Designing a minibinder against a C-type lectin domain of mouse macrophage mannose receptor 1

The binder covered a mostly helical surface on a C-type lectin domain of mouse macrophage mannose receptor 1. Tyrosine, phenylalanine, tryptophan, methionine and histidine side chains lined this patch, with loops and a short stretch of strand at its edge.

Target sequence: YGKSSYSLMKLKLPWHEAETYCKDHTSLLASILDPYSNAFAWMKMHPFNVPIWIALNSNLTNNEYTWTDRWRVRYTNWGADEPKLKSACVYMDVDGYWRTSYCNESFYFLCK

Starting binder, 86 residues in two helices: NEEKERLKREVEELLKKVEKEDKKRLEVFEEVLEVIMERRARAAASGGSEEQEERDEKILQFQMKILRMFLKIKNILKEIIKFLSQ

Computed backbone of the complex, before any changes:
Amino acid sequence: YGKSSYSLMKLKLPWHEAETYCKDHTSLLASILDPYSNAFAWMKMHPFNVPIWIALNSNLTNNEYTWTDRWRVRYTNWGADEPKLKSACVYMDVDGYWRTSYCNESFYFLCK
Amino acid sequence: NEEKERLKREVEELLKKVEKEDKKRLEVFEEVLEVIMERRARAAASGGSEEQEERDEKILQFQMKILRMFLKIKNILKEIIKFLSQ
């Protein structure tokens, strides 16, 4: 419990490539299921002051946001006016809040 | 001008001090988070307390608010340095 499985990958990739990168390294793009996990993930990225991809995206048909590891979406930490994009990928911004962006944008990312 | 460059250096030195304090606060945050996570693990094994969970969330939110204030201060100082560099 006291040790984190979150690892910040210090390279920028589009969302899908970031997901594949984590899988190729026997891990998964990070899902964030409670405020404590959000705080821990944010703690890891805070020194680098960069936004990071997380494992949340939406599809075109219903704009429903889902975790790629299929955990239920119960906890969210949306920034103001988010989610604002349709059919988008989600990043954690430098303030720890979640925001939408186009999935082909390149960010650093978090594997678990 | 010379006055502008002197002020820029003073703000740069203040930014360094703020960055040092931000590091210290992050270390405190990590220790606080570890204590909370250990408490939550024990509560899951033996039955938890809603009062303790509320206290832990408030403590966490307070610590995050402190780090967000440091982030805002750092951003303001960087903007001032950028302005003084024009």

Every structure and every verdict on binding here came from prediction, and none was measured. A script made each variant by editing the reference, meaning the best design up to that point. Edited residues always belong to the binder, and target residues are labelled as such.

The first edit was R40→K, in the first helix, where arginine lay against target Y36. The variant was likely on par with the reference. Lysine kept the contact, probably because both side chains offer a run of methylene groups to an aromatic ring. The edit was not kept.

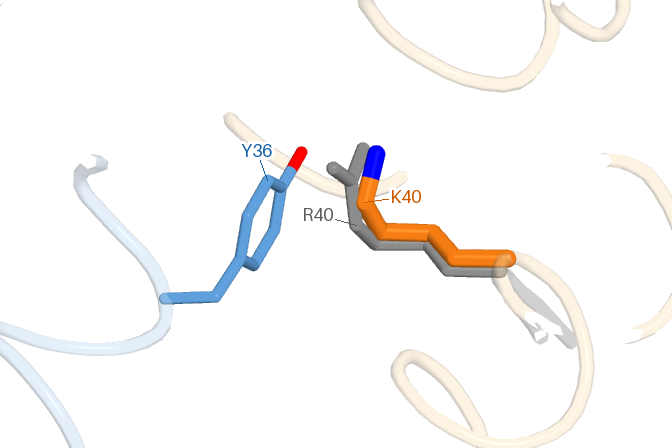
R40→K beside target Y36, with the old side chain in gray, the new one in orange and the target in blue. Throughout, dashed lines are the polar contacts of just the one model drawn; the description keeps to bonds found in a majority of the models.

E34→D shortened a first-helix glutamate that had no steady partner on the target. Carrying it, the binder was predicted to bind like the reference. The aspartate formed a salt bridge with target K3, but this alone brought no evident benefit, perhaps because water competes well for surface charges. The starting design remained the reference.

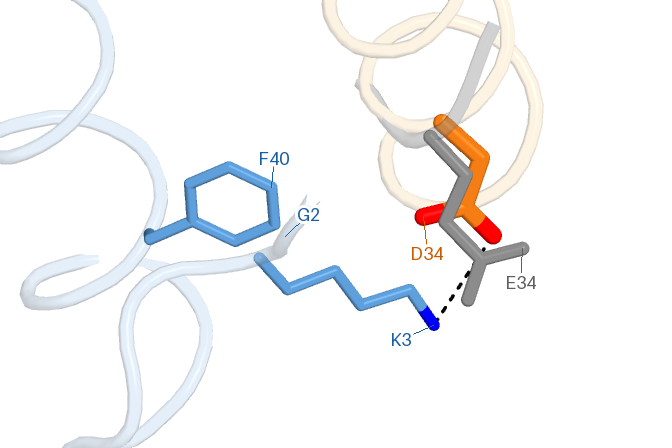
E34→D with target G2, K3 and F40.

L26→K came together with E34→R. Binder L26, in the first helix, had nestled against target M43, H46 and P47, while binder E34 had no lasting contact. This variant was probably a far weaker binder than the reference, and it could not be placed reliably on the target. Putting a charge in a largely nonpolar site was a plausible cause, though the arginine might also have repelled target K3.

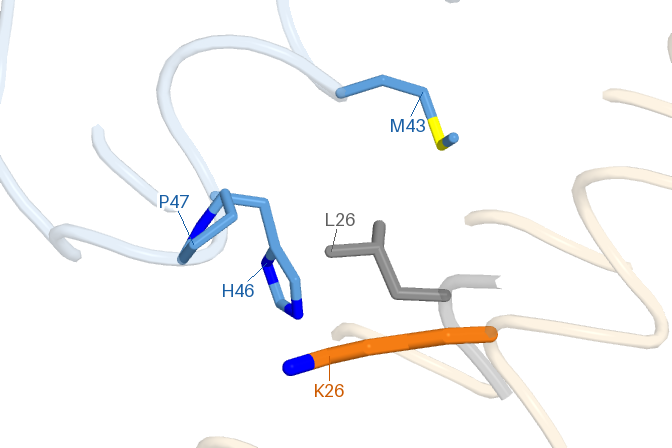
L26→K with target M43, H46 and P47.

The next variant combined E34→D with G48→V in the connecting loop and N75→S in the second helix. None of the old residues touched the target consistently. The result was likely a better binder than the reference. Binder D34 again paired with target K3, and binder L33 gained a contact with target Y36, while the valine and serine made none. Since E34→D alone had been neutral, the other edits presumably contributed, although the contacts did not show how. All three were carried forward.

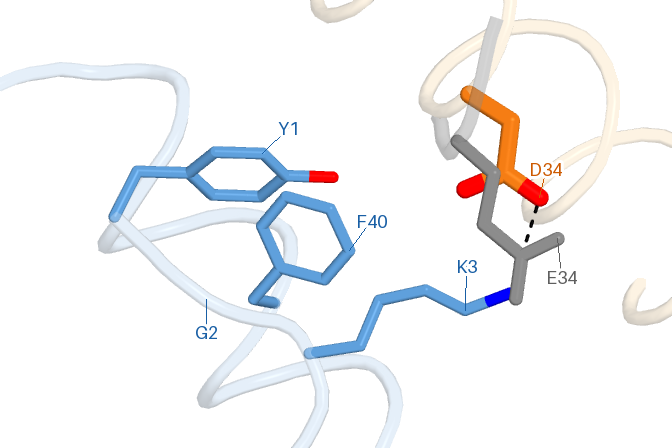
E34→D with target Y1, G2, K3 and F40.

R68→Q and L71→F both lay in the second helix. The arginine had touched target W42, D95 and Y97 and hydrogen-bonded to the D95 backbone, and the leucine had rested on target H46. With these edits, the binder was predicted to bind worse than the reference. Glutamine only grazed the target, phenylalanine met target N49 instead, and binder L33 and L60 each lost a contact. The missing reach and hydrogen bond of arginine may have mattered, but either edit could have been responsible.

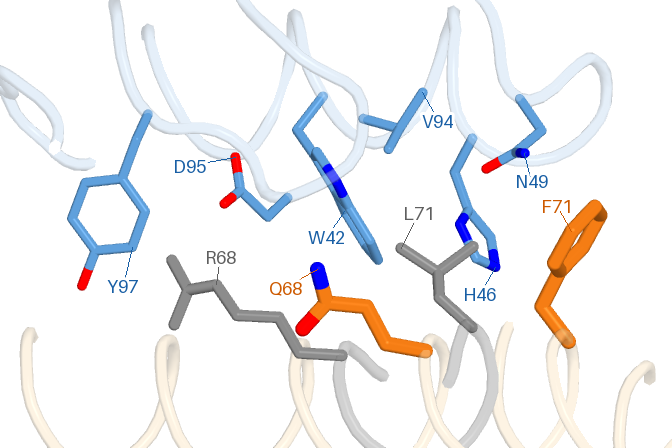
R68→Q and L71→F with target W42, H46, N49, V94, D95 and Y97.

L33→F, R40→E and R68→F were tried together. The leucine had sat against target Y36, A39 and F40, binder R40 against target Y36, and binder R68 among target W42, D95 and Y97. The variant was probably a weaker binder than the reference. Binder F33 shifted to target F40 and M43, binder E40 hydrogen-bonded to target Y36, and binder F68 touched target V94 and D95. A phenyl ring cannot replace arginine's hydrogen bond, which may explain part of the loss.

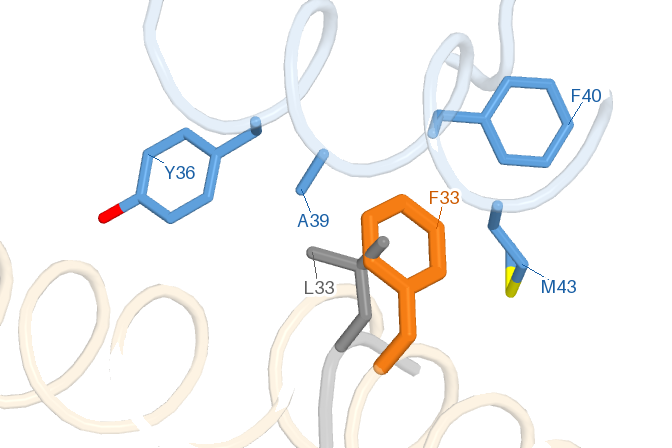
L33→F with target Y36, A39, F40 and M43.

R40→I put a branched, uncharged side chain where arginine leaned on target Y36. Predicted binding was about level with the reference, which stayed in place. Isoleucine still touched the tyrosine, and binder E57 now did too. Positive charge at position 40 therefore seemed dispensable.

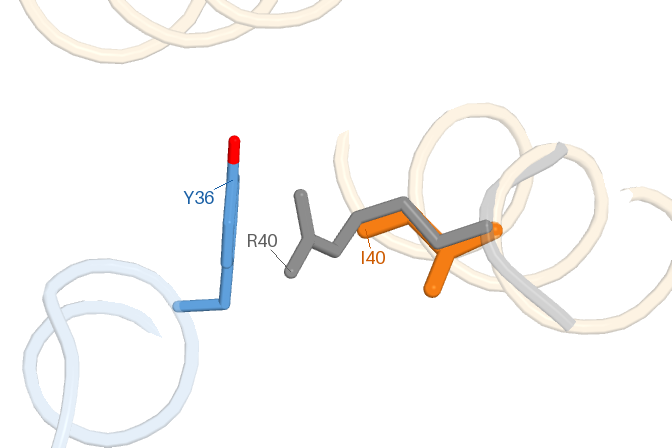
R40→I beside target Y36.

L26→M and R68→K preserved the general character of both residues. The leucine had contacted target M43, H46 and P47, and the arginine target W42, D95 and Y97. Carrying the pair, the binder was expected to bind worse than the reference. Methionine kept all of leucine's partners, whereas lysine retained only target W42 and lost the backbone hydrogen bond. This suggested that charge alone could not stand in for arginine's flat guanidinium group, though a cost from methionine was not excluded.

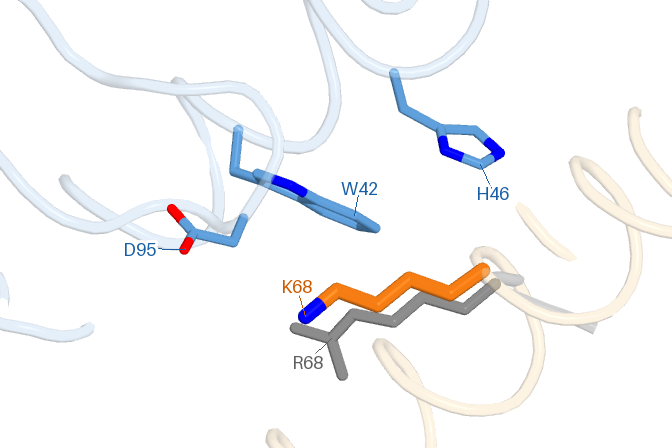
R68→K with target W42, H46 and D95, the old binder laid onto the new pose.

D56→N and K58→A removed two charges from the second helix. The aspartate had touched target Y36, and the lysine had no regular partner. The variant was probably a stronger binder than the reference. Asparagine stayed against target Y36, and binder E53 joined it there. A neutral amide may sit more easily beside the ring, and alanine favors helices, but neither edit was tested alone. Both entered the reference.

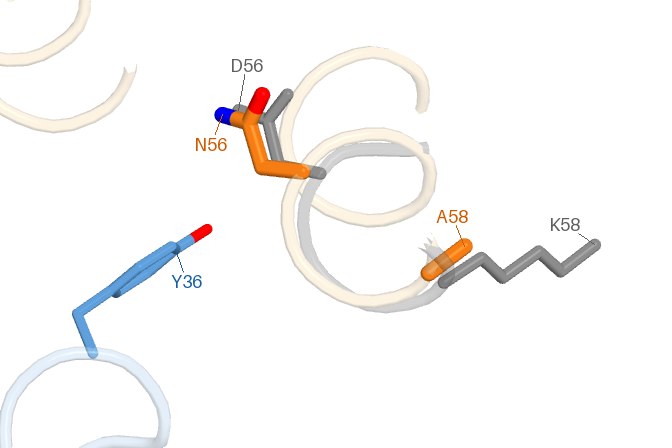
D56→N and K58→A with target Y36.

N56→F then replaced that asparagine, next to target Y36, with an aromatic ring. This binder was likely on par with the reference. Phenylalanine contacted the tyrosine, but binder E53 no longer lay against it, so one contact may simply have been traded for another. Asparagine was retained.

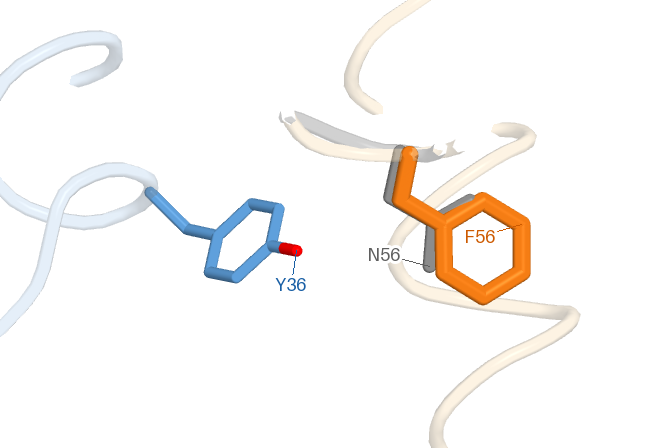
N56→F beside target Y36.

E30→M changed a first-helix glutamate that formed a salt bridge with target K3 and touched target M43. Carrying it, the binder was modelled as binding like the reference. Methionine kept the contact with target M43, which binder L33 now also reached. Extra nonpolar contact may have offset the lost salt bridge, or the bridge may have been worth little. The edit was set aside.

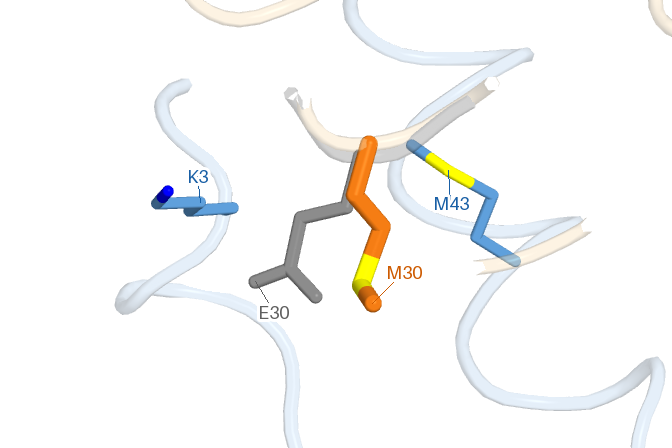
E30→M with target K3 and M43.

E53→F was paired with L67→M, both in the second helix. The glutamate had touched and hydrogen-bonded to target Y36, and the leucine had lain against target W42 and H46. The variant was probably a weaker binder than the reference. Phenylalanine still met the tyrosine, with a hydrogen bond now involving the backbone, and methionine kept both of leucine's partners. These similar contacts left the decline unexplained.

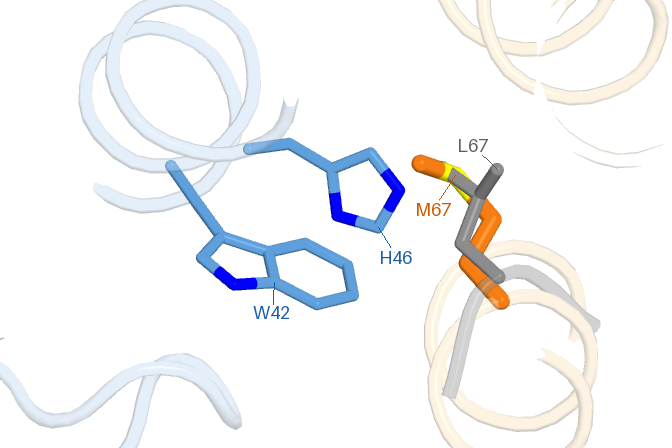
L67→M with target W42 and H46.

E38→D altered a first-helix residue with no stable target contact, and L71→F replaced the leucine resting on target H46. Together they likely made a far poorer binder than the reference. The aspartate remained out of contact, phenylalanine again exchanged target H46 for N49, and binder L26 lost touch with target M43. The bulky ring was the likelier cause, having appeared in two weakened variants, though never by itself.

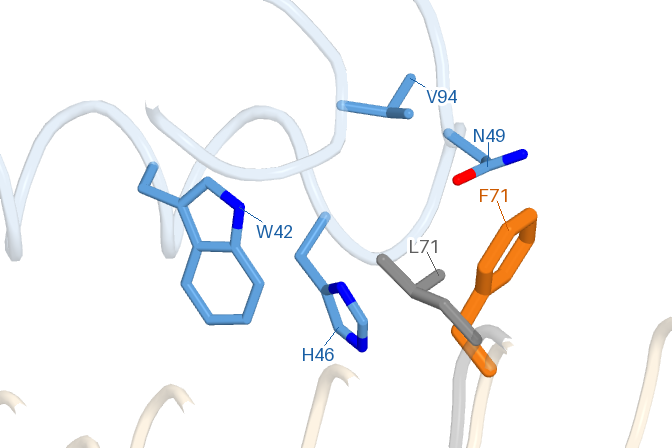
L71→F with target W42, H46, N49 and V94.

L60→I moved the branch point of a second-helix side chain that touched target Y36. With this single edit, the binder was predicted to bind better than the reference. Isoleucine kept that contact, and binder L33 gained target M43, while binder M37 left target Y1 and binder R68 left target W42. The new shape may have let the helices settle more favorably, although the contacts gave no clear reason. This variant became the reference.

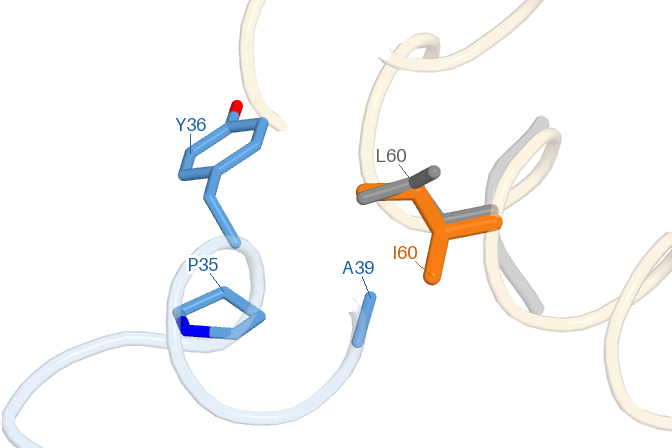
L60→I with target P35, Y36 and A39.

E2→K reversed a charge at the start of the first helix, away from the target. The variant was probably no different a binder from the reference and was not kept. Lysine made no contact either, consistent with a position outside the interface.

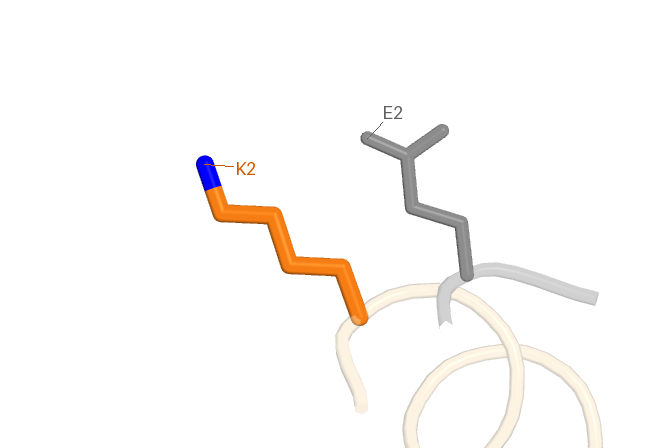
E2→K, with no target residue near enough to draw.

L26→K, L33→I and L71→Y changed three leucines. The first had touched target M43, H46 and P47, the second target A39, F40 and M43, and the third target H46 and N49. The result was likely a far poorer binder than the reference. Lysine found no steady partner, isoleucine kept only target F40, and tyrosine retained both neighbors. The hydrogen bonds from binder D22 to target H46 and from binder R68 to target D95 disappeared, though others formed. Both variants containing L26→K had now fallen sharply, suggesting that this site suits a nonpolar residue, but neither isolated the edit.

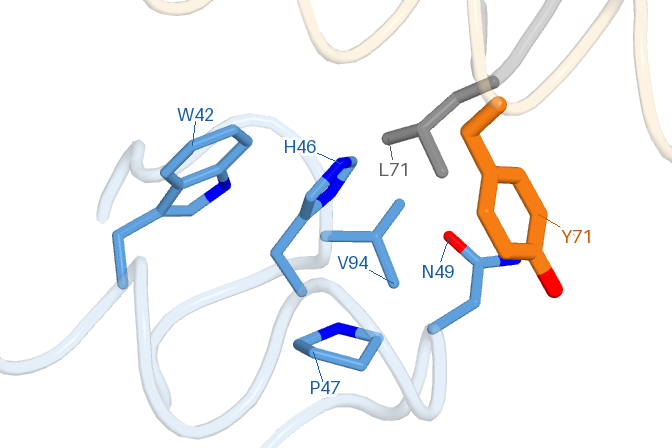
L71→Y with target W42, H46, P47, N49 and V94.

R40→K, at the arginine beside target Y36, was next combined with E54→A, at a second-helix glutamate without a steady contact. Carrying both, the binder was expected to bind like the reference. Lysine met the tyrosine and alanine touched nothing on the target, again suggesting a tolerant position 40. Neither edit was adopted.

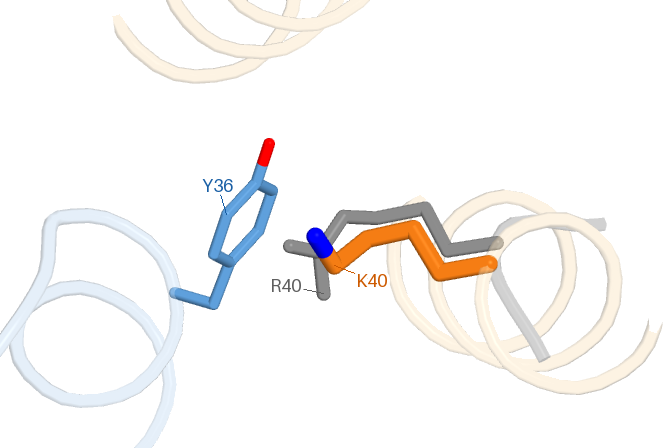
R40→K beside target Y36.

F29→D, L33→F and R40→K ran along the first helix. The phenylalanine had covered target W42 and M43, the leucine target A39, F40 and M43, and the arginine target Y36. This was probably a weaker binder than the reference. Aspartate only brushed target M43, binder F33 exchanged target A39 for Y36, lysine kept its partner, and binder M37 lost target F40. Replacing a ring with a short acid plausibly cost nonpolar contact, though the larger residue at 33 may have contributed.

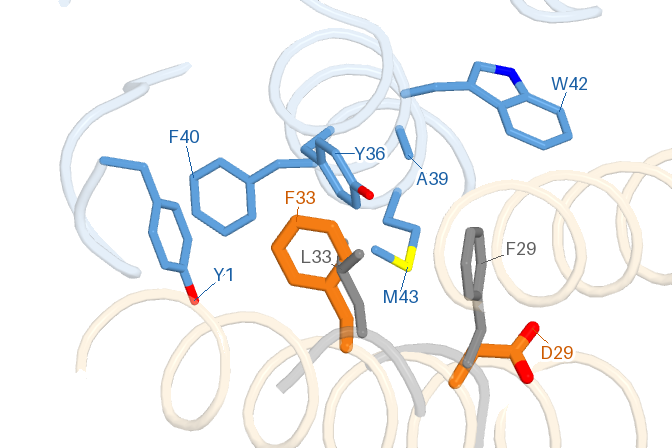
L33→F and F29→D with target Y36, A39, F40, W42 and M43.

I36→Q and L67→Q placed a polar amide in each helix, where isoleucine had touched target Y36 and leucine target W42 and H46. The variant was likely a far poorer binder than the reference. No dependable bound arrangement emerged, so new contacts could not be assigned. Glutamine presumably matched one or both of these ring-lined sites poorly.

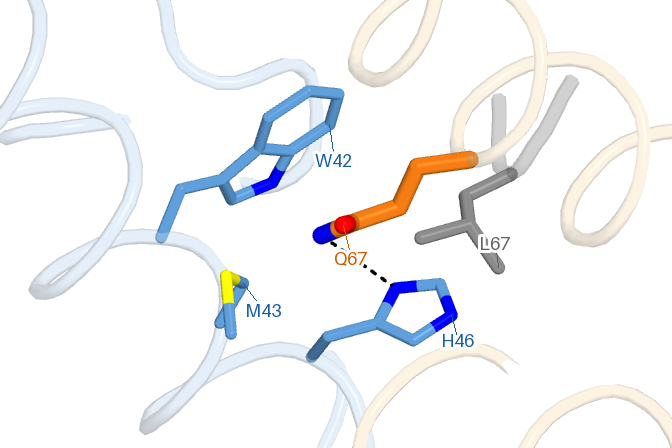
L67→Q with target W42, M43 and H46.

The best design overall carried E34→D, G48→V, D56→N, K58→A, L60→I and N75→S. It was predicted to bind far better than the starting design, and its interface was modelled with confidence.

Final binder: NEEKERLKREVEELLKKVEKEDKKRLEVFEEVLDVIMERRARAAASGVSEEQEERNEAIIQFQMKILRMFLKIKSILKEIIKFLSQ

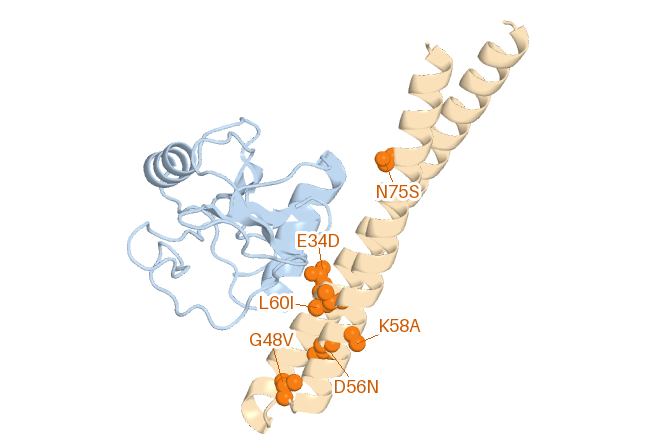
The final complex, with the target in pale blue, the binder in pale orange and side chains that differ from the start as orange spheres.

The predictions favored a nonpolar binder face over the target's helical patch. Binder L26, F29 and L33 surrounded target M43, binder M64 and L67 covered target W42, and binder L67 and L71 met target H46. Around target Y36 lay binder I36, M37, R40, E53, N56 and I60. Isoleucine in place of leucine at 60 was the only gain traced to a single edit. At the edges, binder D22 hydrogen-bonded to target H46 and binder R68 to the backbone of target D95, and every variant that replaced this arginine was predicted to be weaker.

Binder position 40 accepted lysine or isoleucine, 56 accepted phenylalanine and 30 accepted methionine, while a salt bridge to target K3 seemed optional. The predictions favored keeping leucine at 26, 33, 67 and 71, phenylalanine at 29 and arginine at 68. They weighed against charge at 26 or 29, glutamine at 36 and 67, and aromatic rings at 33 or 71, although each of these cautions rested on variants with several edits.